# Antibody Fv substitutions against a Mesorhizobium DUF2249 domain-containing protein

The target is a DUF2249 domain-containing protein from Mesorhizobium: MMVYDVRRLASANKDSAILSMFDGLHTGEAVQVVCDFDPSRLERKFRAFFAEGYEWTCLRSGPPDWHIEIGKISTLPECGCK

The starting Fv, numbered sequentially along each chain, is: VH: QVQLKESGPGLVAPSQSLSITCTVSGFSLTSYGVNWVRQPPGKGLEWLGMITKSGSTSYNSALKSRLSISKDNSKSQVFLKMNSLHTDDTARYYCARGNRKGFDYWGQGTTLTVSS VL: DIQMTQSPASLSASVGETVTITCRASGNDETVVAWYQQKQGKSPQLLVYYETMLADGVPSRFSGSGSGTQYSLKINSLQPEDFGSYYCQHLKSTSATFGGGTKLEIK

All structures and outcomes here are computed predictions, and none has been confirmed by experiment.

## Step 1: light Y50F + M53L + K92N

The predicted binding call for light Y50F + M53L + K92N is a large loss. In the starting template, light Y50 lies against target S16, L19 and D23 and hydrogen bonds to D23. Light M53 rests on target S16 and S20, while light K92 grazes target F49 and C81. The variant cannot be placed reliably, and this step alone cannot divide the blame.

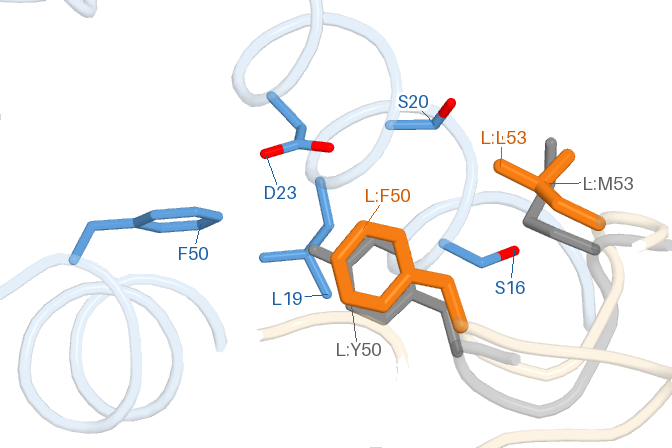
Light Y50F + M53L near target S16, L19, S20 and D23, with old side chains gray, new ones orange and target residues blue. Dashes in these pictures mark polar contacts in a single prediction; the text goes by what most predictions agree on, which may be fewer bonds.

## Step 2: light Y50F

Against the unchanged template, light Y50F alone is predicted to bind more weakly. Phenylalanine keeps the ring but lacks the hydroxyl that can donate a hydrogen bond to target D23. Losing that bond is a plausible cause, although there is no dependable model of the new complex.

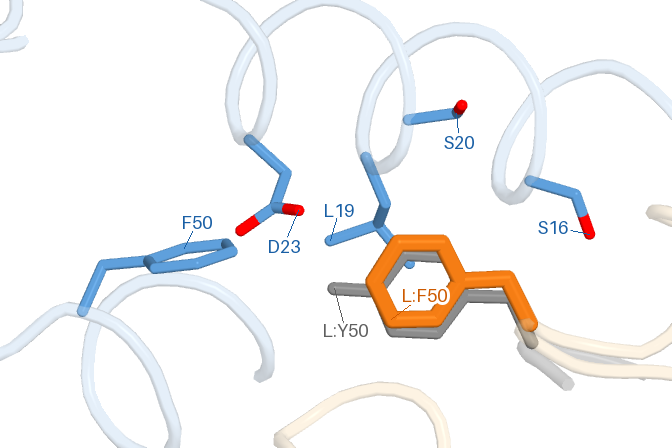
Light Y50F beside target S16, L19, S20 and D23.

## Step 3: light Y50F + M53L + L91S

With light Y50F + M53L + L91S, predicted binding moves upward, and this variant becomes the template. The Fv shifts on the target. Light F50 keeps the backbone hydrogen bond to target S16 and now lies against L19, S20, D23 and F49. Light L53 touches target S16, and light S91 meets target F49 where leucine met C81.

Elsewhere, light V32 reaches target K45, and light E51 forms a salt bridge with that lysine while approaching the like charge of target D15. Heavy R100 and K101 lose their salt bridges to target D23. The shift may give phenylalanine a more hydrophobic setting, which would explain why a substitution that hurts alone works in company. The gain belongs to the combination.

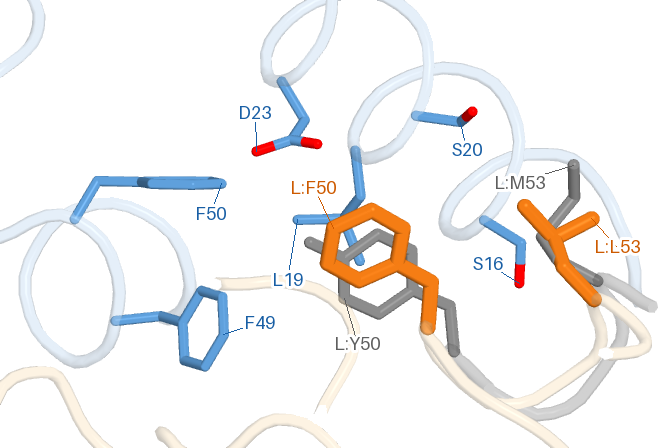
Light Y50F + M53L with target S16, L19, S20, D23 and F49.

## Step 4: light K92N

The computed call for light K92N is a large loss of binding. In the new template, light K92 rests against target A48, and the variant has no trustworthy placement. Lysine's hydrocarbon stem probably suits the alanine methyl group better than a short, polar asparagine does. Lysine stays.

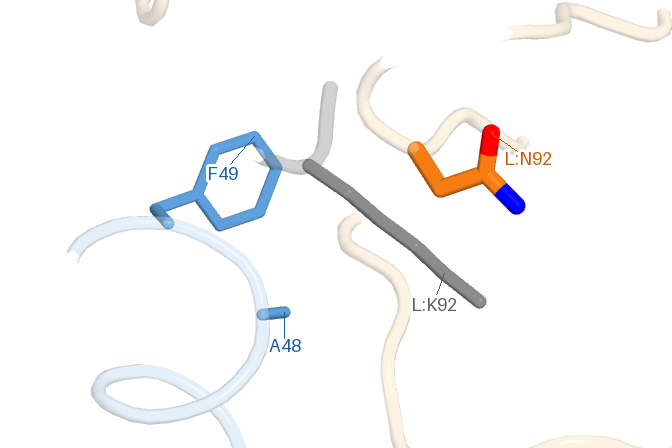
Light K92N next to target A48 and F49.

## Step 5: heavy K101R

Compared with the template, heavy K101R is expected to bind tighter, and it is carried forward. Lysine only brushes target D23, whereas arginine restores a salt bridge to it. The longer reach and broad guanidinium group likely make the carboxylate easier to engage. Light T52 also gains packing against target S16.

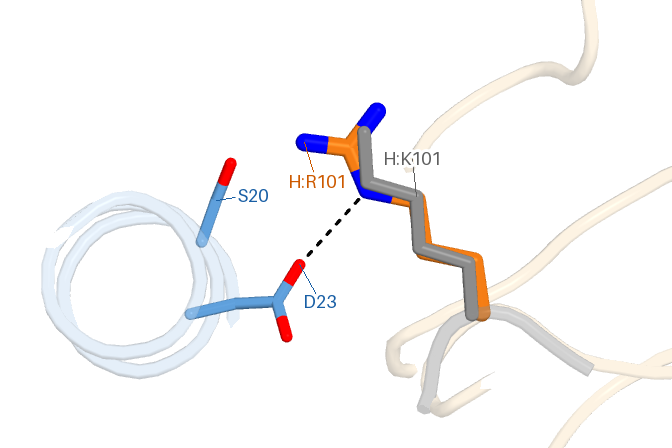
Heavy K101R with target S20 and D23.

## Step 6: light E30R

For light E30R, the direction of predicted binding is downward. Light E30 lies among target R41, R44 and K45, forming salt bridges with R41 and R44. Arginine retains only the packing against target R44. The reversal removes favorable pairings and brings positive charge to a positive patch, which probably explains the loss. The template keeps glutamate.

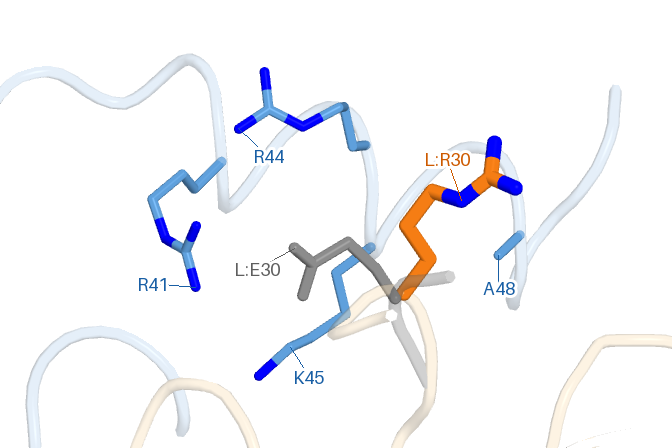
Light E30R beside target R41, R44, K45 and A48.

## Step 7: heavy T52I

The predicted binding call for heavy T52I is essentially no change. Neither threonine nor isoleucine holds a steady contact with the target, so the added hydrophobic surface seems to have no partner. On the other chain, light T52 loses its packing against target S16 without evident cost. The substitution is not kept.

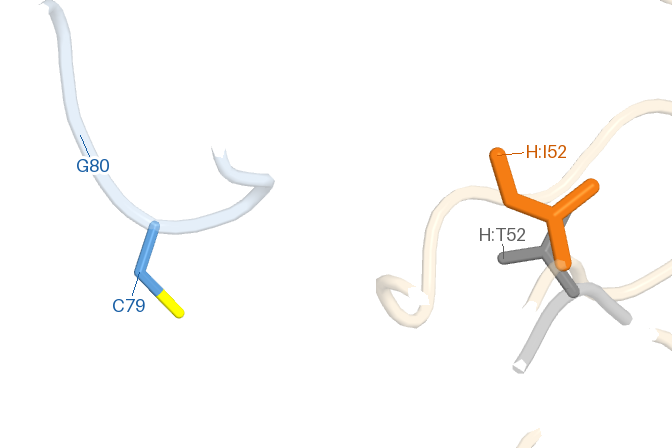
Heavy T52I with target C79 and G80.

## Step 8: light F50L

Set against the template, light F50L is predicted to bind far more weakly and is dropped. The light F50 ring spans target L19, S20, D23 and F49, and with leucine no reliable complex emerges. Hydrophobicity alone appears insufficient: a branched side chain probably cannot cover this surface as a flat aromatic ring does.

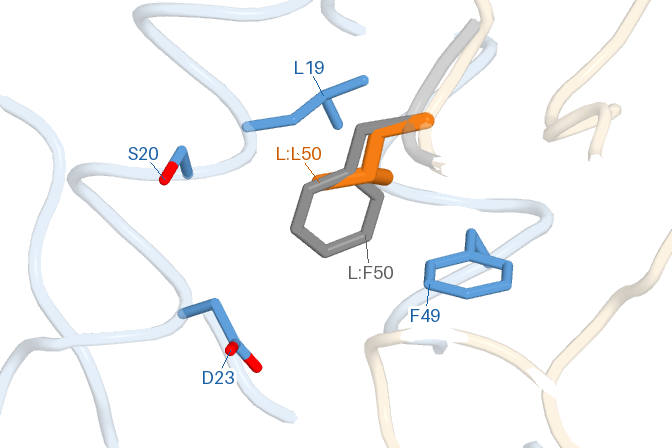
Light F50L, laid onto the earlier design's pose, with target L19, S20, D23 and F49.

## Step 9: heavy N99Y

Heavy N99Y sends predicted binding sharply downward, so asparagine stays. Heavy N99 makes a backbone-to-backbone hydrogen bond with target K82, and the variant's position is uncertain. Tyrosine could in principle make the same bond, so that contact does not explain the loss. The larger ring may crowd or reshape CDR-H3.

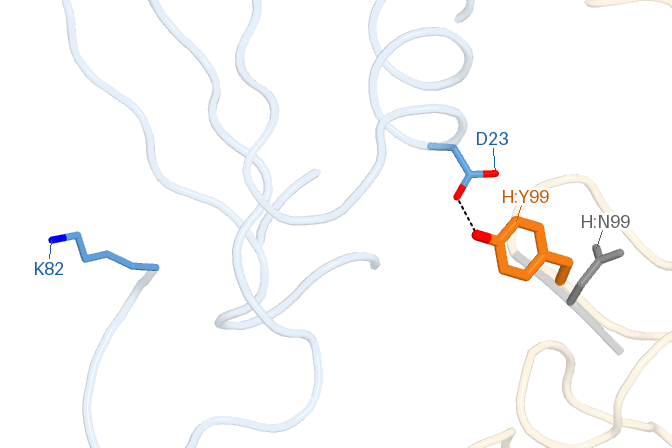
Heavy N99Y near target D23 and K82.

## Step 10: heavy Y32F

The computed binding call for heavy Y32F is no appreciable change. Neither ring engages the target consistently, which suggests that this hydroxyl, unlike the one removed in step 2, has no job at the interface. The template keeps tyrosine.

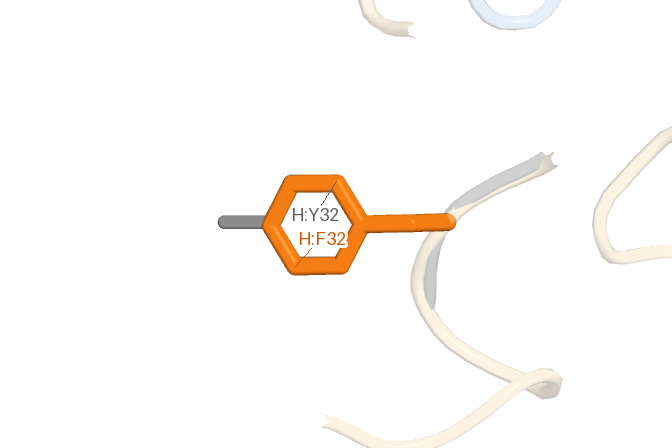
Heavy Y32F, with no target residue close enough to be drawn.

## Step 11: heavy G98R

Heavy G98R and the template are predicted to bind about equally. Glycine skims target K82, while arginine packs against target E78 and forms a salt bridge with it. The Fv also shifts: heavy R100 leaves target F49 and F50 for D23, and light T52 loses its hydrogen bond to target N13. Gains and losses may cancel, and glycine is retained.

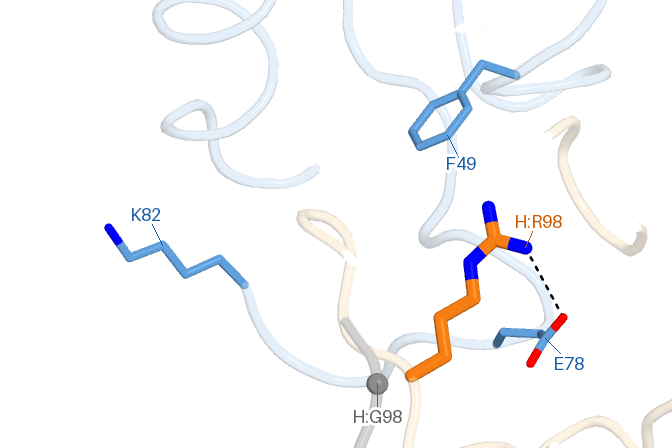
Heavy G98R with target F49, E78 and K82.

## Step 12: heavy M50A + G98A + R100G

With heavy M50A + G98A + R100G, predicted binding falls steeply, and the template stands. Heavy M50 and G98 only graze target K82, but heavy R100 lies against target F49 and F50. The variant gives no dependable arrangement. Stripping the side chain from those rings is a plausible cause, though no substitution is isolated here.

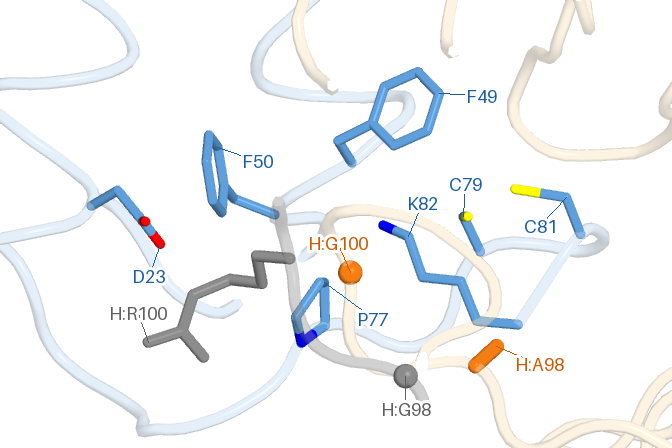
Heavy G98A + R100G with target D23, F49, F50, C81 and K82.

## Step 13: heavy R100N

The predicted binding call for heavy R100N is a gain, and the variant becomes the template. Asparagine preserves the packing against target F49 and F50 and adds a hydrogen bond to target D23. Heavy S56 also gains a hydrogen bond to target E78. Positive charge is apparently unnecessary here, and a compact amide seems better able to serve the rings and the carboxylate at once.

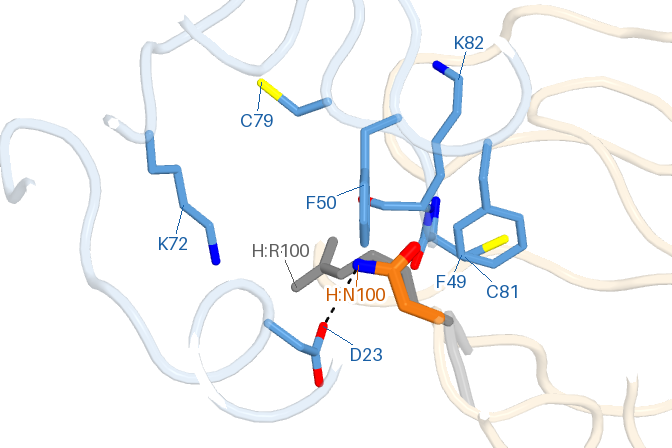
Heavy R100N with target D23, F49 and F50 among its neighbors.

## Step 14: heavy G98D + light K92N + light A96S

Relative to the template, heavy G98D + light K92N + light A96S is expected to bind far more weakly and is discarded. Beforehand, heavy G98 brushes target C81, light K92 rests on target A48, and light A96 has no stable contact. The variant cannot be positioned with confidence. Step 4 suggests that light K92N could suffice for the loss, leaving the other effects unknown.

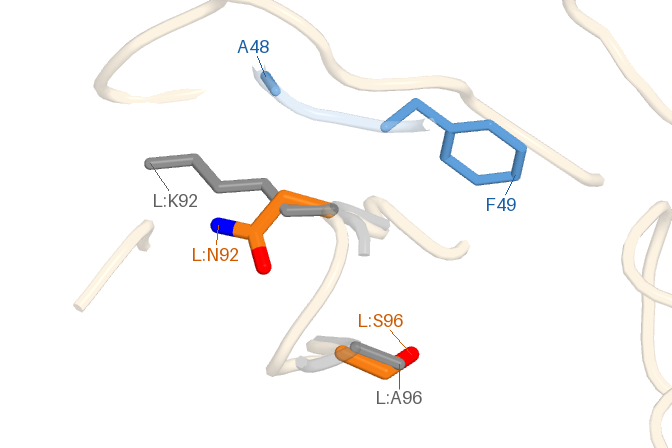
Light K92N + A96S, laid onto the earlier design's pose, with target A48 and F49.

## Step 15: heavy G33K + light V32L + light F50L

For heavy G33K + light V32L + light F50L, modelled binding goes strongly downward, and none is kept. In the template, heavy G33 just reaches target C81, light V32 sits against target K45 and F49, and light F50 covers the patch around target L19. No reliable placement survives. Losing the ring may be enough, as in step 8, so the added bulk at the other positions cannot be judged separately.

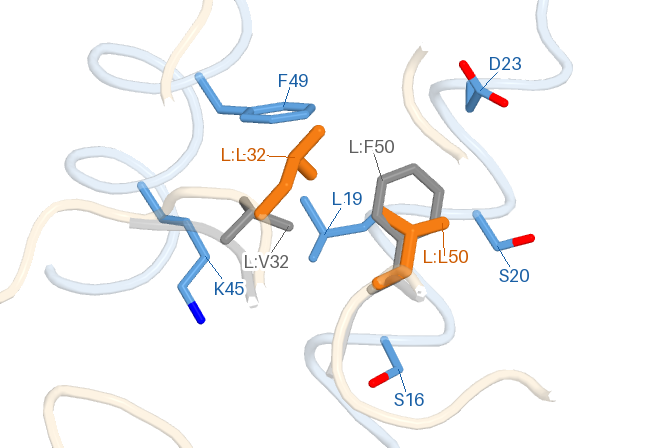
Light V32L + F50L, laid onto the earlier design's pose, with target L19, D23, K45 and F49.

## Step 16: light K92N

The computed binding call for light K92N on the current template is a large loss. Lysine still leans on target A48, and asparagine again leaves the complex poorly defined. The heavy chain improvements made since step 4 evidently do not compensate, and lysine remains.

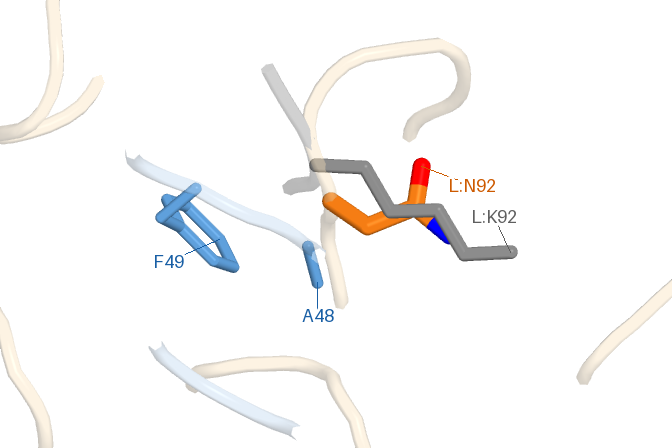
Light K92N beside target A48 and F49.

## Step 17: light E51D

Light E51D is predicted to bind about as well as the template. Aspartate keeps both the salt bridge to target K45 and the like-charge approach to target D15. Shortening the side chain seems to leave that balance intact. The hydrogen bond from heavy S56 to target E78 disappears with little apparent effect, and glutamate stays.

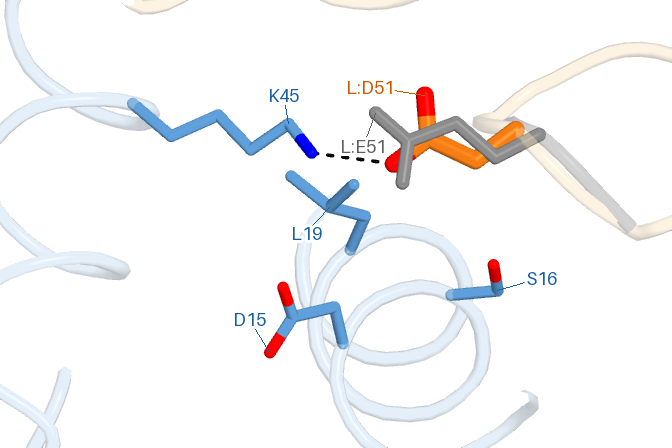
Light E51D with target D15, S16, L19 and K45.

## Step 18: heavy S56H + light E51W + light K92I

With heavy S56H + light E51W + light K92I, predicted binding stays about level, and the template is unchanged. Heavy H56 loses serine's hydrogen bond to target E78. Light W51 gives up both the salt bridge and the charge repulsion, and instead packs across target D15, S16, L19 and K45. Light I92 maintains the contact with target A48, consistent with hydrocarbon mattering more than charge there.

Light V32 and S93 lose their packing against target K45 and F49 respectively, and light T52 loses its backbone hydrogen bond to target S16. The level result may conceal opposing effects.

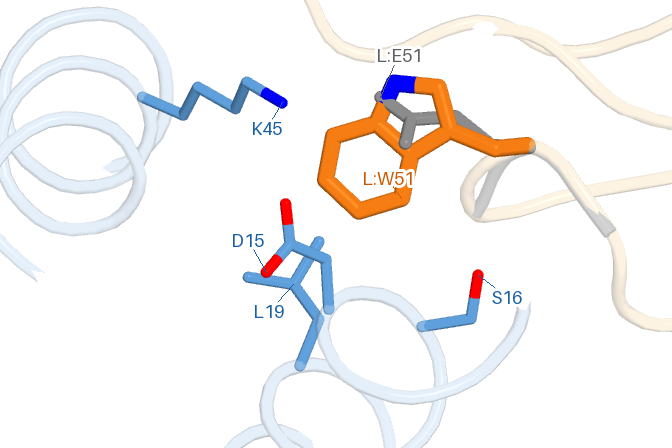
Light E51W with target D15, S16, L19 and K45.

## The resulting design

The best design overall comes from step 13 and carries light Y50F + M53L + L91S with heavy R100N + K101R. It is predicted to bind far better than the starting Fv, with moderate confidence in the modelled interface.

Its sequence is: VH: QVQLKESGPGLVAPSQSLSITCTVSGFSLTSYGVNWVRQPPGKGLEWLGMITKSGSTSYNSALKSRLSISKDNSKSQVFLKMNSLHTDDTARYYCARGNNRGFDYWGQGTTLTVSS VL: DIQMTQSPASLSASVGETVTITCRASGNDETVVAWYQQKQGKSPQLLVYFETLLADGVPSRFSGSGSGTQYSLKINSLQPEDFGSYYCQHSKSTSATFGGGTKLEIK

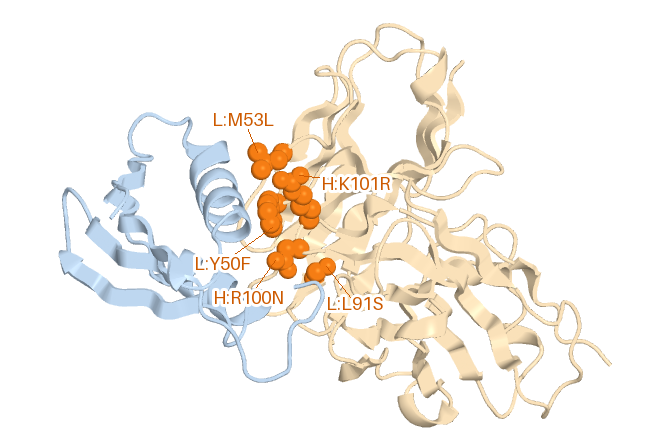
The whole final complex, with the target pale blue, the binder pale orange and side chains that differ from the start as orange spheres.

## What this target wants from a binder

The predictions favor an aromatic ring at light 50, lying across target L19, S20, D23 and F49. Phenylalanine works there together with light L53 and S91, but not as a lone replacement for tyrosine. Target D23 is best met by an amide at heavy 100, which also touches target F49 and F50, and by arginine at heavy 101. The basic patch at target R41 and R44 favors an acid at light 30, and target A48 appears to want a hydrocarbon-rich side chain at light 92.

The predictions argue against leucine at light 50, arginine at light 30, asparagine at light 92 and tyrosine at heavy 99. Glycine at heavy 100 is also suspect, though seen only in combination. Heavy 32, heavy 52 and light 51 tolerate the substitutions tried without benefiting, and a new salt bridge, as from heavy 98, offers no predicted advantage when other contacts are lost along the way.